Tuning an antibody Fv against a Bacteroidota HPt domain-containing protein

Target, an HPt domain-containing protein from Bacteroidota: MATAEGDALVLDRDWLEGLVSDDSSILVELTQLFEEQSVALAGMLEQGAGCGDVMALRAAAHKLKGSAASMGLRSLSGQLEGLEKLLDAGGMSQEVVAQRCEGVRRELDAAIGELRDYVELRTKNE

Starting Fv, with each chain numbered sequentially: VH: QVQLQESGGDLVKPGGSLRLSCAASGFTSKNDALNWVRQAPGKGLEWLSSISVALNYTNYADSVKGRFTISRDNAKNSLYLQMNSLRAEDTAVYYCARGNIFDPEFAAFAYWGQGTLVTVSS VL: QSALTQPPSASGSPGQSVTISCTGTSSDGREFEFLSWYQQHPGKAPKLMIYEVSYRASGVPDRFSGSKSGNTASLTVSGLQAEDEADYFCSSFLGLLYAVFGGGTKLTVL

This is the structural model for those sequences.
Amino acid sequence: MATAEGDALVLDRDWLEGLVSDDSSILVELTQLFEEQSVALAGMLEQGAGCGDVMALRAAAHKLKGSAASMGLRSLSGQLEGLEKLLDAGGMSQEVVAQRCEGVRRELDAAIGELRDYVELRTKNE
Amino acid sequence: QVQLQESGGDLVKPGGSLRLSCAASGFTSKNDALNWVRQAPGKGLEWLSSISVALNYTNYADSVKGRFTISRDNAKNSLYLQMNSLRAEDTAVYYCARGNIFDPEFAAFAYWGQGTLVTVSS
Amino acid sequence: QSALTQPPSASGSPGQSVTISCTGTSSDGREFEFLSWYQQHPGKAPKLMIYEVSYRASGVPDRFSGSKSGNTASLTVSGLQAEDEADYFCSSFLGLLYAVFGGGTKLTVL
């Protein structure tokens, strides 16, 4: 079955296991750092969408995409890649951009939830 | 203008120790990752170690784990590599390099020093 | 842990195009999310040319380009010039503060 972005891989747990395999004790701190940075970047996306600043939007989308990818958040990273390509193509309405940013916020919330669940499972089983 | 400059390379005997320094300028981001990379004569690049300020976290290549220690002095904007139990195969030019763990533009080694030569020989 | 494999050498004549490959072990290409390319002239420090597979670093001519397909990333140098003769390394950040380099490719301009 072909994988839809939002359905298949909110969190690539194999990637995350490889990321912290030598020192799982930092997983809580890493997740907290990601949450802080990603919420700030999502705010920048929403602000850029609100004022029509395409350059700020593209920069925030690119940075958040990289942060999500580094944590194995494949669905979020894919949505941000899609947003970046949409912005590069140009010609979209402010309403379409705002709708995409709203979707990114929802996906970020889901991603943070998955990360917190993974941290809880990992610390309970150790 | 160089933003990273290594020092401390020297000739040492096997089993000896040496401390390398890297003076860095313009480092203000908690998300910066600082790295040591080496290149043996006529060979390729080998990543050795990284340190993150934000996570107070370090990582090492298997080839140096247990013998080398990376550290950072944020007040001095300096990076260090303490090398113990040196072996002939540790002979290389040692570079410091700057990356960033959450910024895709800097999730690469965008800034390099010029290197410092370490020779381990009898 | 992934290895990055490069051919040991490549060559081309001035004005032609040369492609240097960097092959990982993952079939879905995820280890290339942060893949970068470095140029190194003899006696010099490496210089970042391409980051995140296909983005050119500041000051890098547009005749350098990067791409990927499957588990292989490629650096293409078009309009080959004498100064492009150098060693080229791919690299990826594979884990938290963990990076690997390919073995390097010596590019000769004939």

All structures and binding effects here are computed, not measured.

What happens when the heavy chain (HC) takes D103->R and P104->K, and the light chain (LC) takes E52->Q and L96->Y? The variant is predicted to bind far more weakly, and the start remains the running best. No reliable pose emerges, but the old contacts suggest a reason. HC P104 lay against target H62, K63 and G66, and LC E52 formed a salt bridge with target K65. Adding positive charge and removing negative charge near these lysines may cause repulsion.

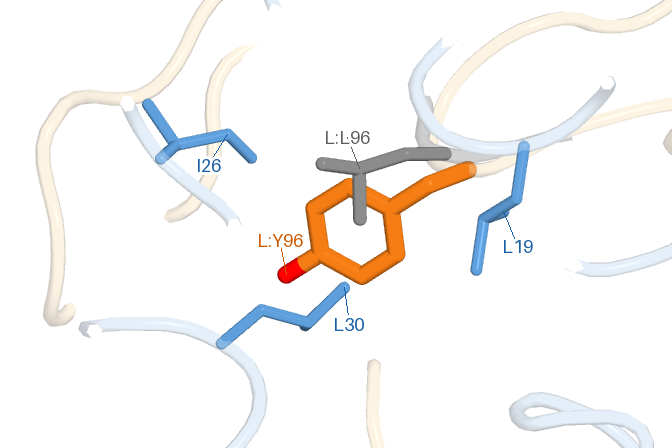
LC L96->Y overlaid on the earlier pose by target L19, I26 and L30, with the old side chain gray, the new one orange and target residues blue. Dashes in these pictures mark polar contacts in a single prediction; a bond that most other predictions lack is treated as absent in the text.

How does LC Y55->P fare with LC L96->T? The pair underperforms in silico and is dropped. Its pose is uncertain. The tyrosine had touched target H62 and hydrogen-bonded to E84, while the leucine covered target L19, I26 and L30. Proline lacks that hydroxyl, and threonine offers a greasy patch less surface, so either could be responsible.

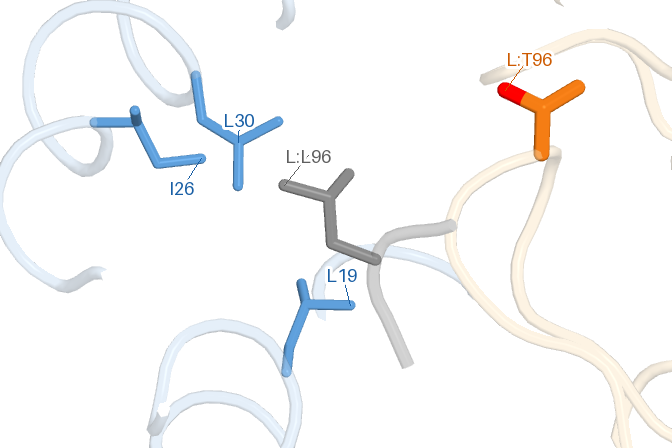
LC L96->T overlaid on the earlier pose by target L19, I26 and L30.

What about HC Y57->M with HC F102->W? This is a large predicted loss, again without a dependable pose. HC Y57 rested on target I26, and HC F102 sat among target L30, L33, Q37, S67 and M71. Tryptophan may be too bulky there, though the methionine could also contribute.

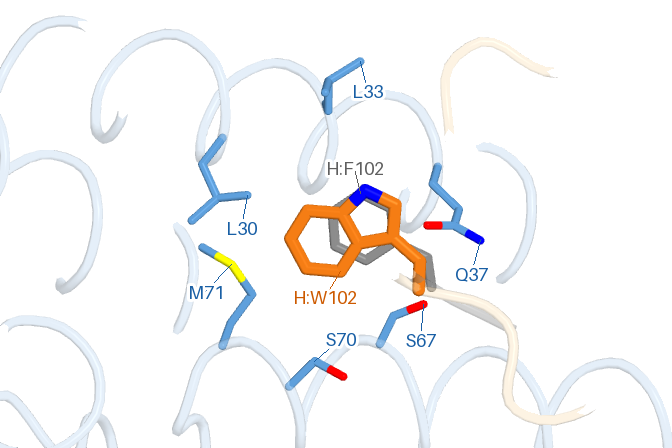
HC F102->W with target L30, L33, Q37, S67 and M71.

What does HC N31->Y do alone? It is predicted to bind more tightly and becomes the running best. In this first heavy-chain loop, a hydrogen bond to target Q37 gives way to a ring lying against both L33 and Q37. Covering the leucine plausibly outweighs the lost bond. Elsewhere, LC R30 reaches target W15, while LC Y55 loses its bond to E84.

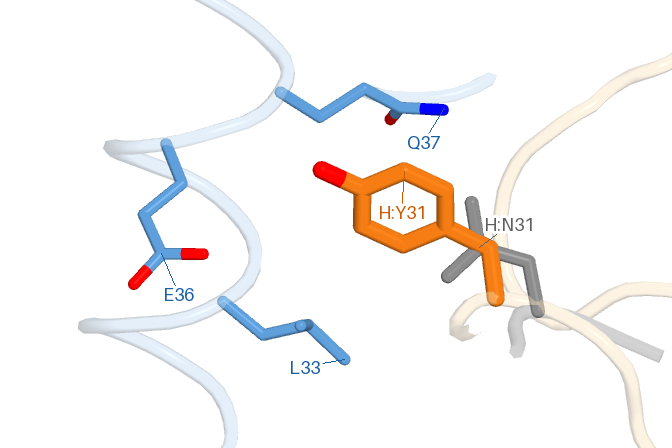
HC N31->Y with target L33, E36 and Q37.

Next, what is the effect of HC F102->Q? The swap is expected to hurt and is not kept. Glutamine hydrogen-bonds to target S67 and the backbone of L30, but gives up the ring's packing against L30, Q37, S67 and M71. Polar bonds seem to be poor compensation in this largely hydrophobic site.

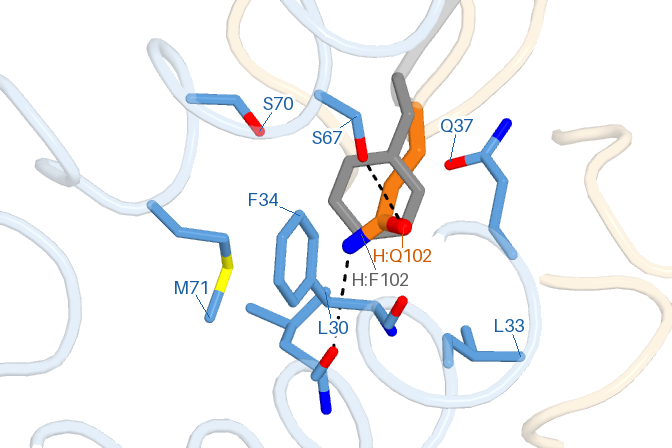
HC F102->Q with target L30, L33, F34, S67 and M71.

Where does HC I101->L with LC F93->L land? It ranks better, and both swaps carry forward. HC L101 only grazes target L33 and S70, and LC L93 brushes target L19, so direct contacts hardly explain the result. The third loops of both chains may settle differently, and framework residue LC Y51 gains a hydrogen bond to target H62.

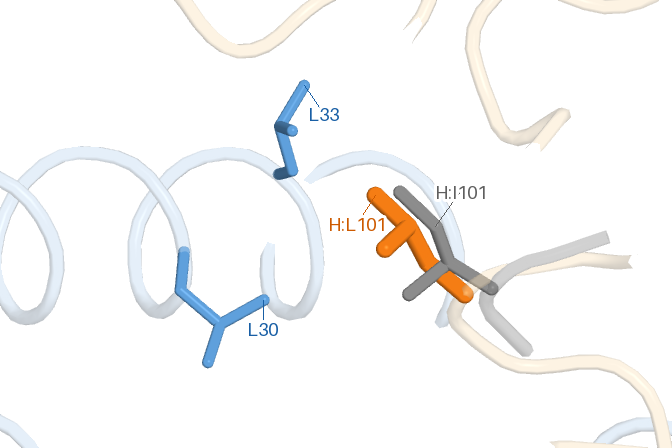
HC I101->L with target L30 and L33.

How do HC F102->Y and HC P104->E compare with that design? Together they are predicted to bind much more weakly. Tyrosine keeps most of the old packing and bonds to the backbone of target L30, but loses target F34. Glutamate touches only target H62, whereas proline also met K63 and G66. A buried hydroxyl and lost packing could each be costly.

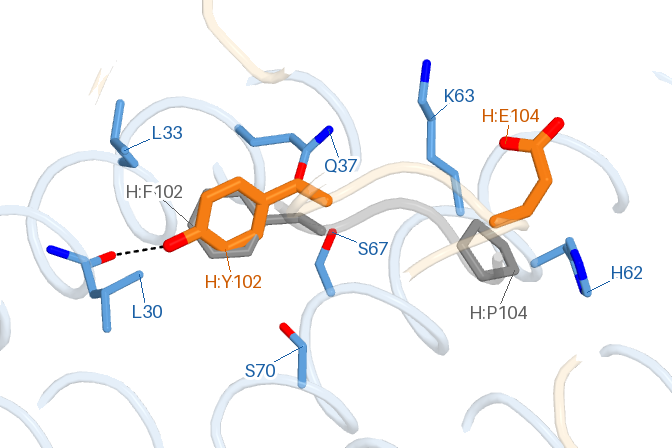
HC F102->Y and HC P104->E with target L30, L33, H62, K63 and S67.

What follows from HC F106->L with LC L96->T? The model predicts a loss. HC F106 had leaned on target S70, and LC L96 both packed against target L19 and shared a backbone hydrogen bond with it. Neither replacement holds a lasting contact, suggesting that the smaller side chains fall short.

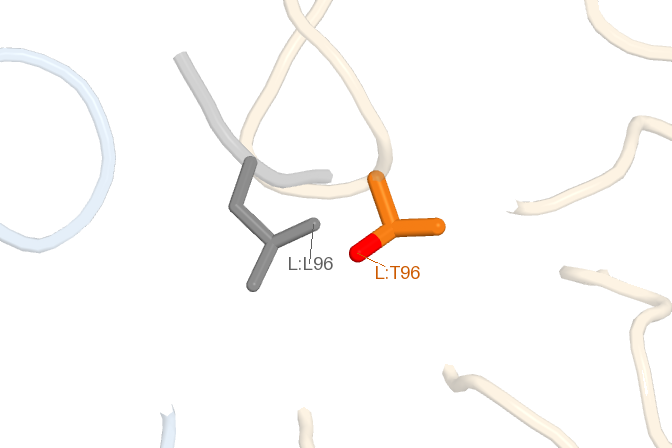
LC L96->T, with the old binder overlaid on the new pose and no target residue near enough to draw.

Suppose HC P104->E comes with LC R30->M, E33->Y and G95->S? The combination ranks worse. HC E104 again touches only target H62. LC M30 stays on target W15 and LC S95 makes only glancing contact, but LC Y33 replaces a salt bridge to target R74 with simple packing. Losing that charge pair is one plausible cost.

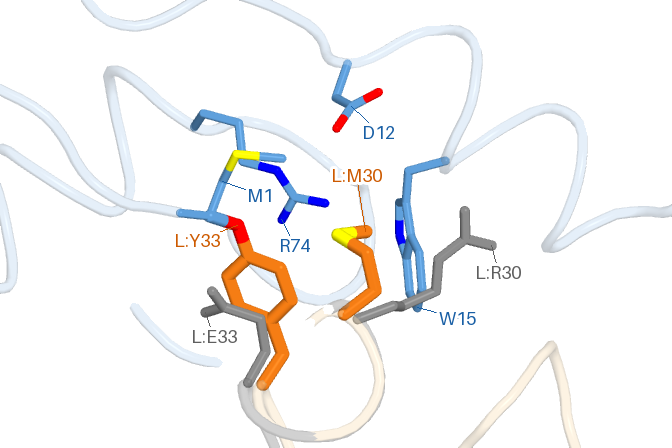
LC R30->M and E33->Y near target D12, W15 and R74, with the old binder overlaid on the new pose.

What does one extra methylene do in HC D103->E? It underperforms in silico. Glutamate packs against target K63, which aspartate only skimmed, but LC Y51 loses its bond to H62 and LC E33 leaves W15. The longer side chain may shift the fit elsewhere.

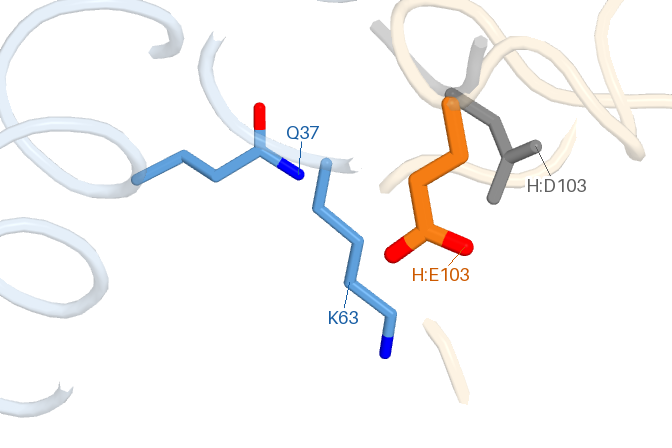
HC D103->E with target Q37 and K63.

How does a step combining HC Y31->F, L101->I and P104->I with LC E33->P turn out? It is expected to hurt. HC F31 keeps the tyrosine's contacts, and HC I101 remains peripheral. HC I104, however, loses target K63, and LC P33 gives up both target W15 and the R74 salt bridge, making these two the likelier causes.

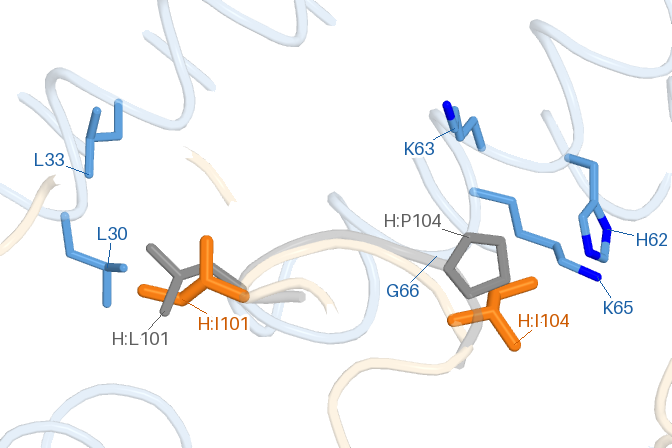
HC P104->I and L101->I with target L30, L33, H62, K63 and G66.

And HC Y31->W with LC F34->S, Y51->R and L96->V? This set ranks far worse. HC W31 still covers target L33 and Q37, but the light chain lets go in several places. LC S34 loses target W15, A69 and S70, LC R51 loses H62, and LC V96 keeps side-chain packing but not the backbone bond to L19. Salt bridges to target R74 and K65 also vanish, so the damage is probably shared.

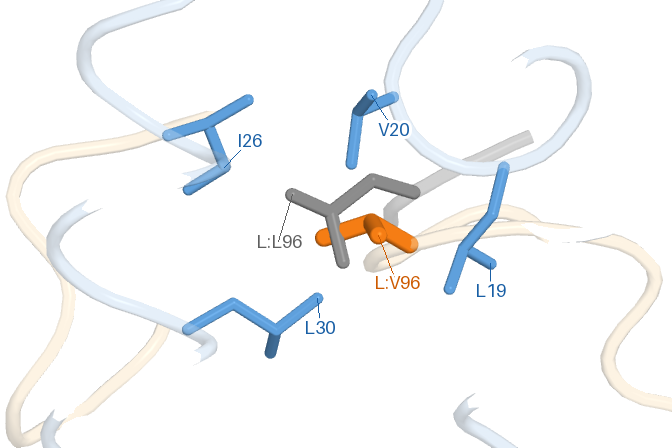
LC L96->V with target L19, V20, I26 and L30.

What comes of HC L101->Q, D103->K and F106->L with LC E33->Q? The predicted loss is large, and no trustworthy pose results. Judging from the earlier structure, HC K103 would sit near the like-charged target K63, and LC Q33 could not form a salt bridge with target R74.

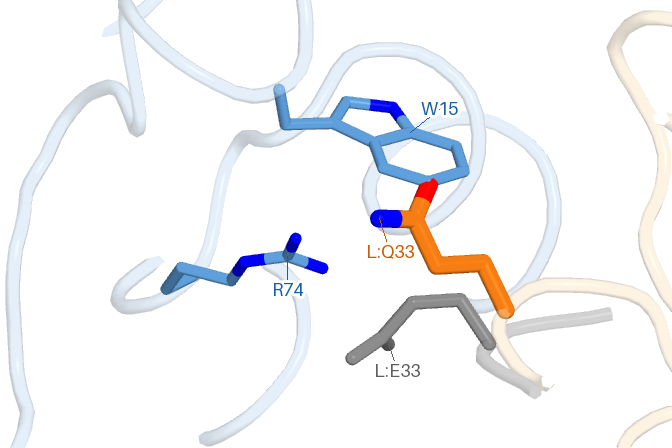
LC E33->Q overlaid on the earlier pose by target W15 and R74.

How do HC T58->S and F102->L fare alongside LC E31->K and Y98->K? They outperform in silico, and all four enter the running best. HC L102 touches less than the ring did but retains target L33, F34 and M71 and a backbone bond to S67. LC K98 forms a salt bridge with target D22, LC K31 brushes W15, and HC S58 stays clear. Meanwhile HC N59 bonds to target D22, HC Y57 reaches D23, and LC R30 pairs with D12. Better matching of these acidic loop residues may explain the gain, though no swap is isolated.

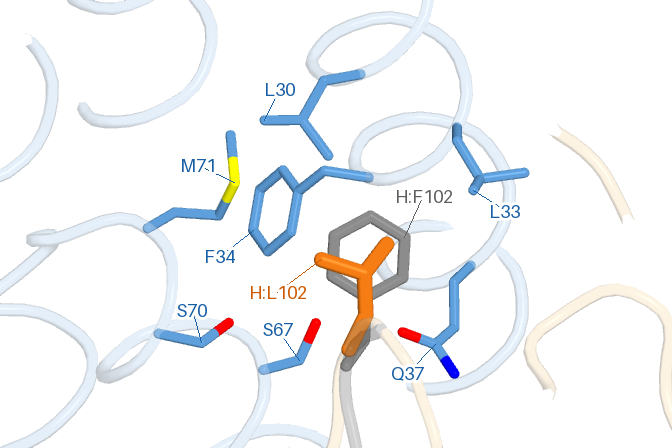
HC F102->L with target L30, L33, F34, S67 and M71.

What happens with HC N56->Q and L102->K plus LC R30->S and K31->Q? The variant is predicted to bind far more weakly and is discarded. Its pose is unreliable, but HC K102 would put a charge in the hydrophobic site, and LC S30 cannot supply the salt bridge to target D12.

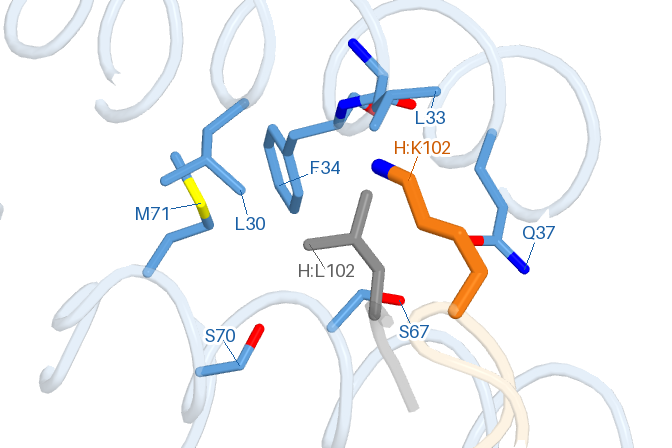
HC L102->K with target L30, L33, F34 and M71.

The best design overall carries HC N31->Y, T58->S, I101->L and F102->L with LC E31->K, F93->L and Y98->K. It ranks far better than the start in silico, with a moderately confident interface.

Final Fv: VH: QVQLQESGGDLVKPGGSLRLSCAASGFTSKYDALNWVRQAPGKGLEWLSSISVALNYSNYADSVKGRFTISRDNAKNSLYLQMNSLRAEDTAVYYCARGNLLDPEFAAFAYWGQGTLVTVSS VL: QSALTQPPSASGSPGQSVTISCTGTSSDGRKFEFLSWYQQHPGKAPKLMIYEVSYRASGVPDRFSGSKSGNTASLTVSGLQAEDEADYFCSSLLGLLKAVFGGGTKLTVL

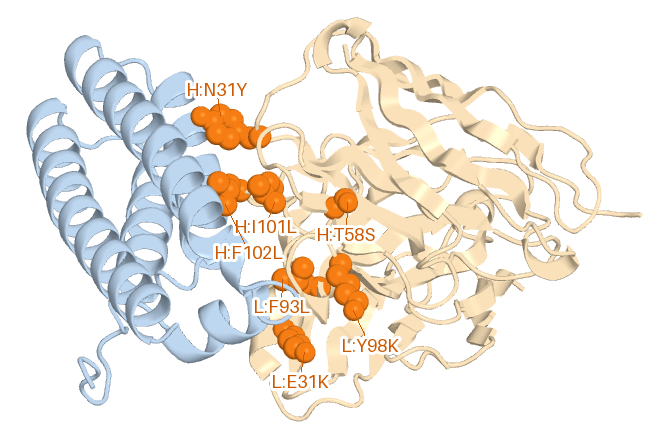
The final complex, with the target pale blue, the binder pale orange and side chains changed from the start as orange spheres.

For this target, the predictions favor a hydrophobic centre: leucine or phenylalanine at HC 102 against target L33, F34 and M71, tyrosine at HC 31 over L33 and Q37, and leucine at LC 96 on L19, I26 and L30. The better-ranked designs also keep HC P104 against the target's H62 helix, HC F106 and LC F34 by S70, and LC Y51 at H62.

Around that centre they favor opposite charges: HC D103, LC E52 and LC E33 facing target K63, K65 and R74, and HC K30, LC R30 and LC K98 facing target E36, D12 and D22. They disfavor glutamine at HC 102 and a longer acid at HC 103. Less certainly, since these swaps came in groups, they argue against charge or extra bulk at HC 102, positive charge near the target's lysines, shrinking LC L96, and replacing HC P104 or LC E33.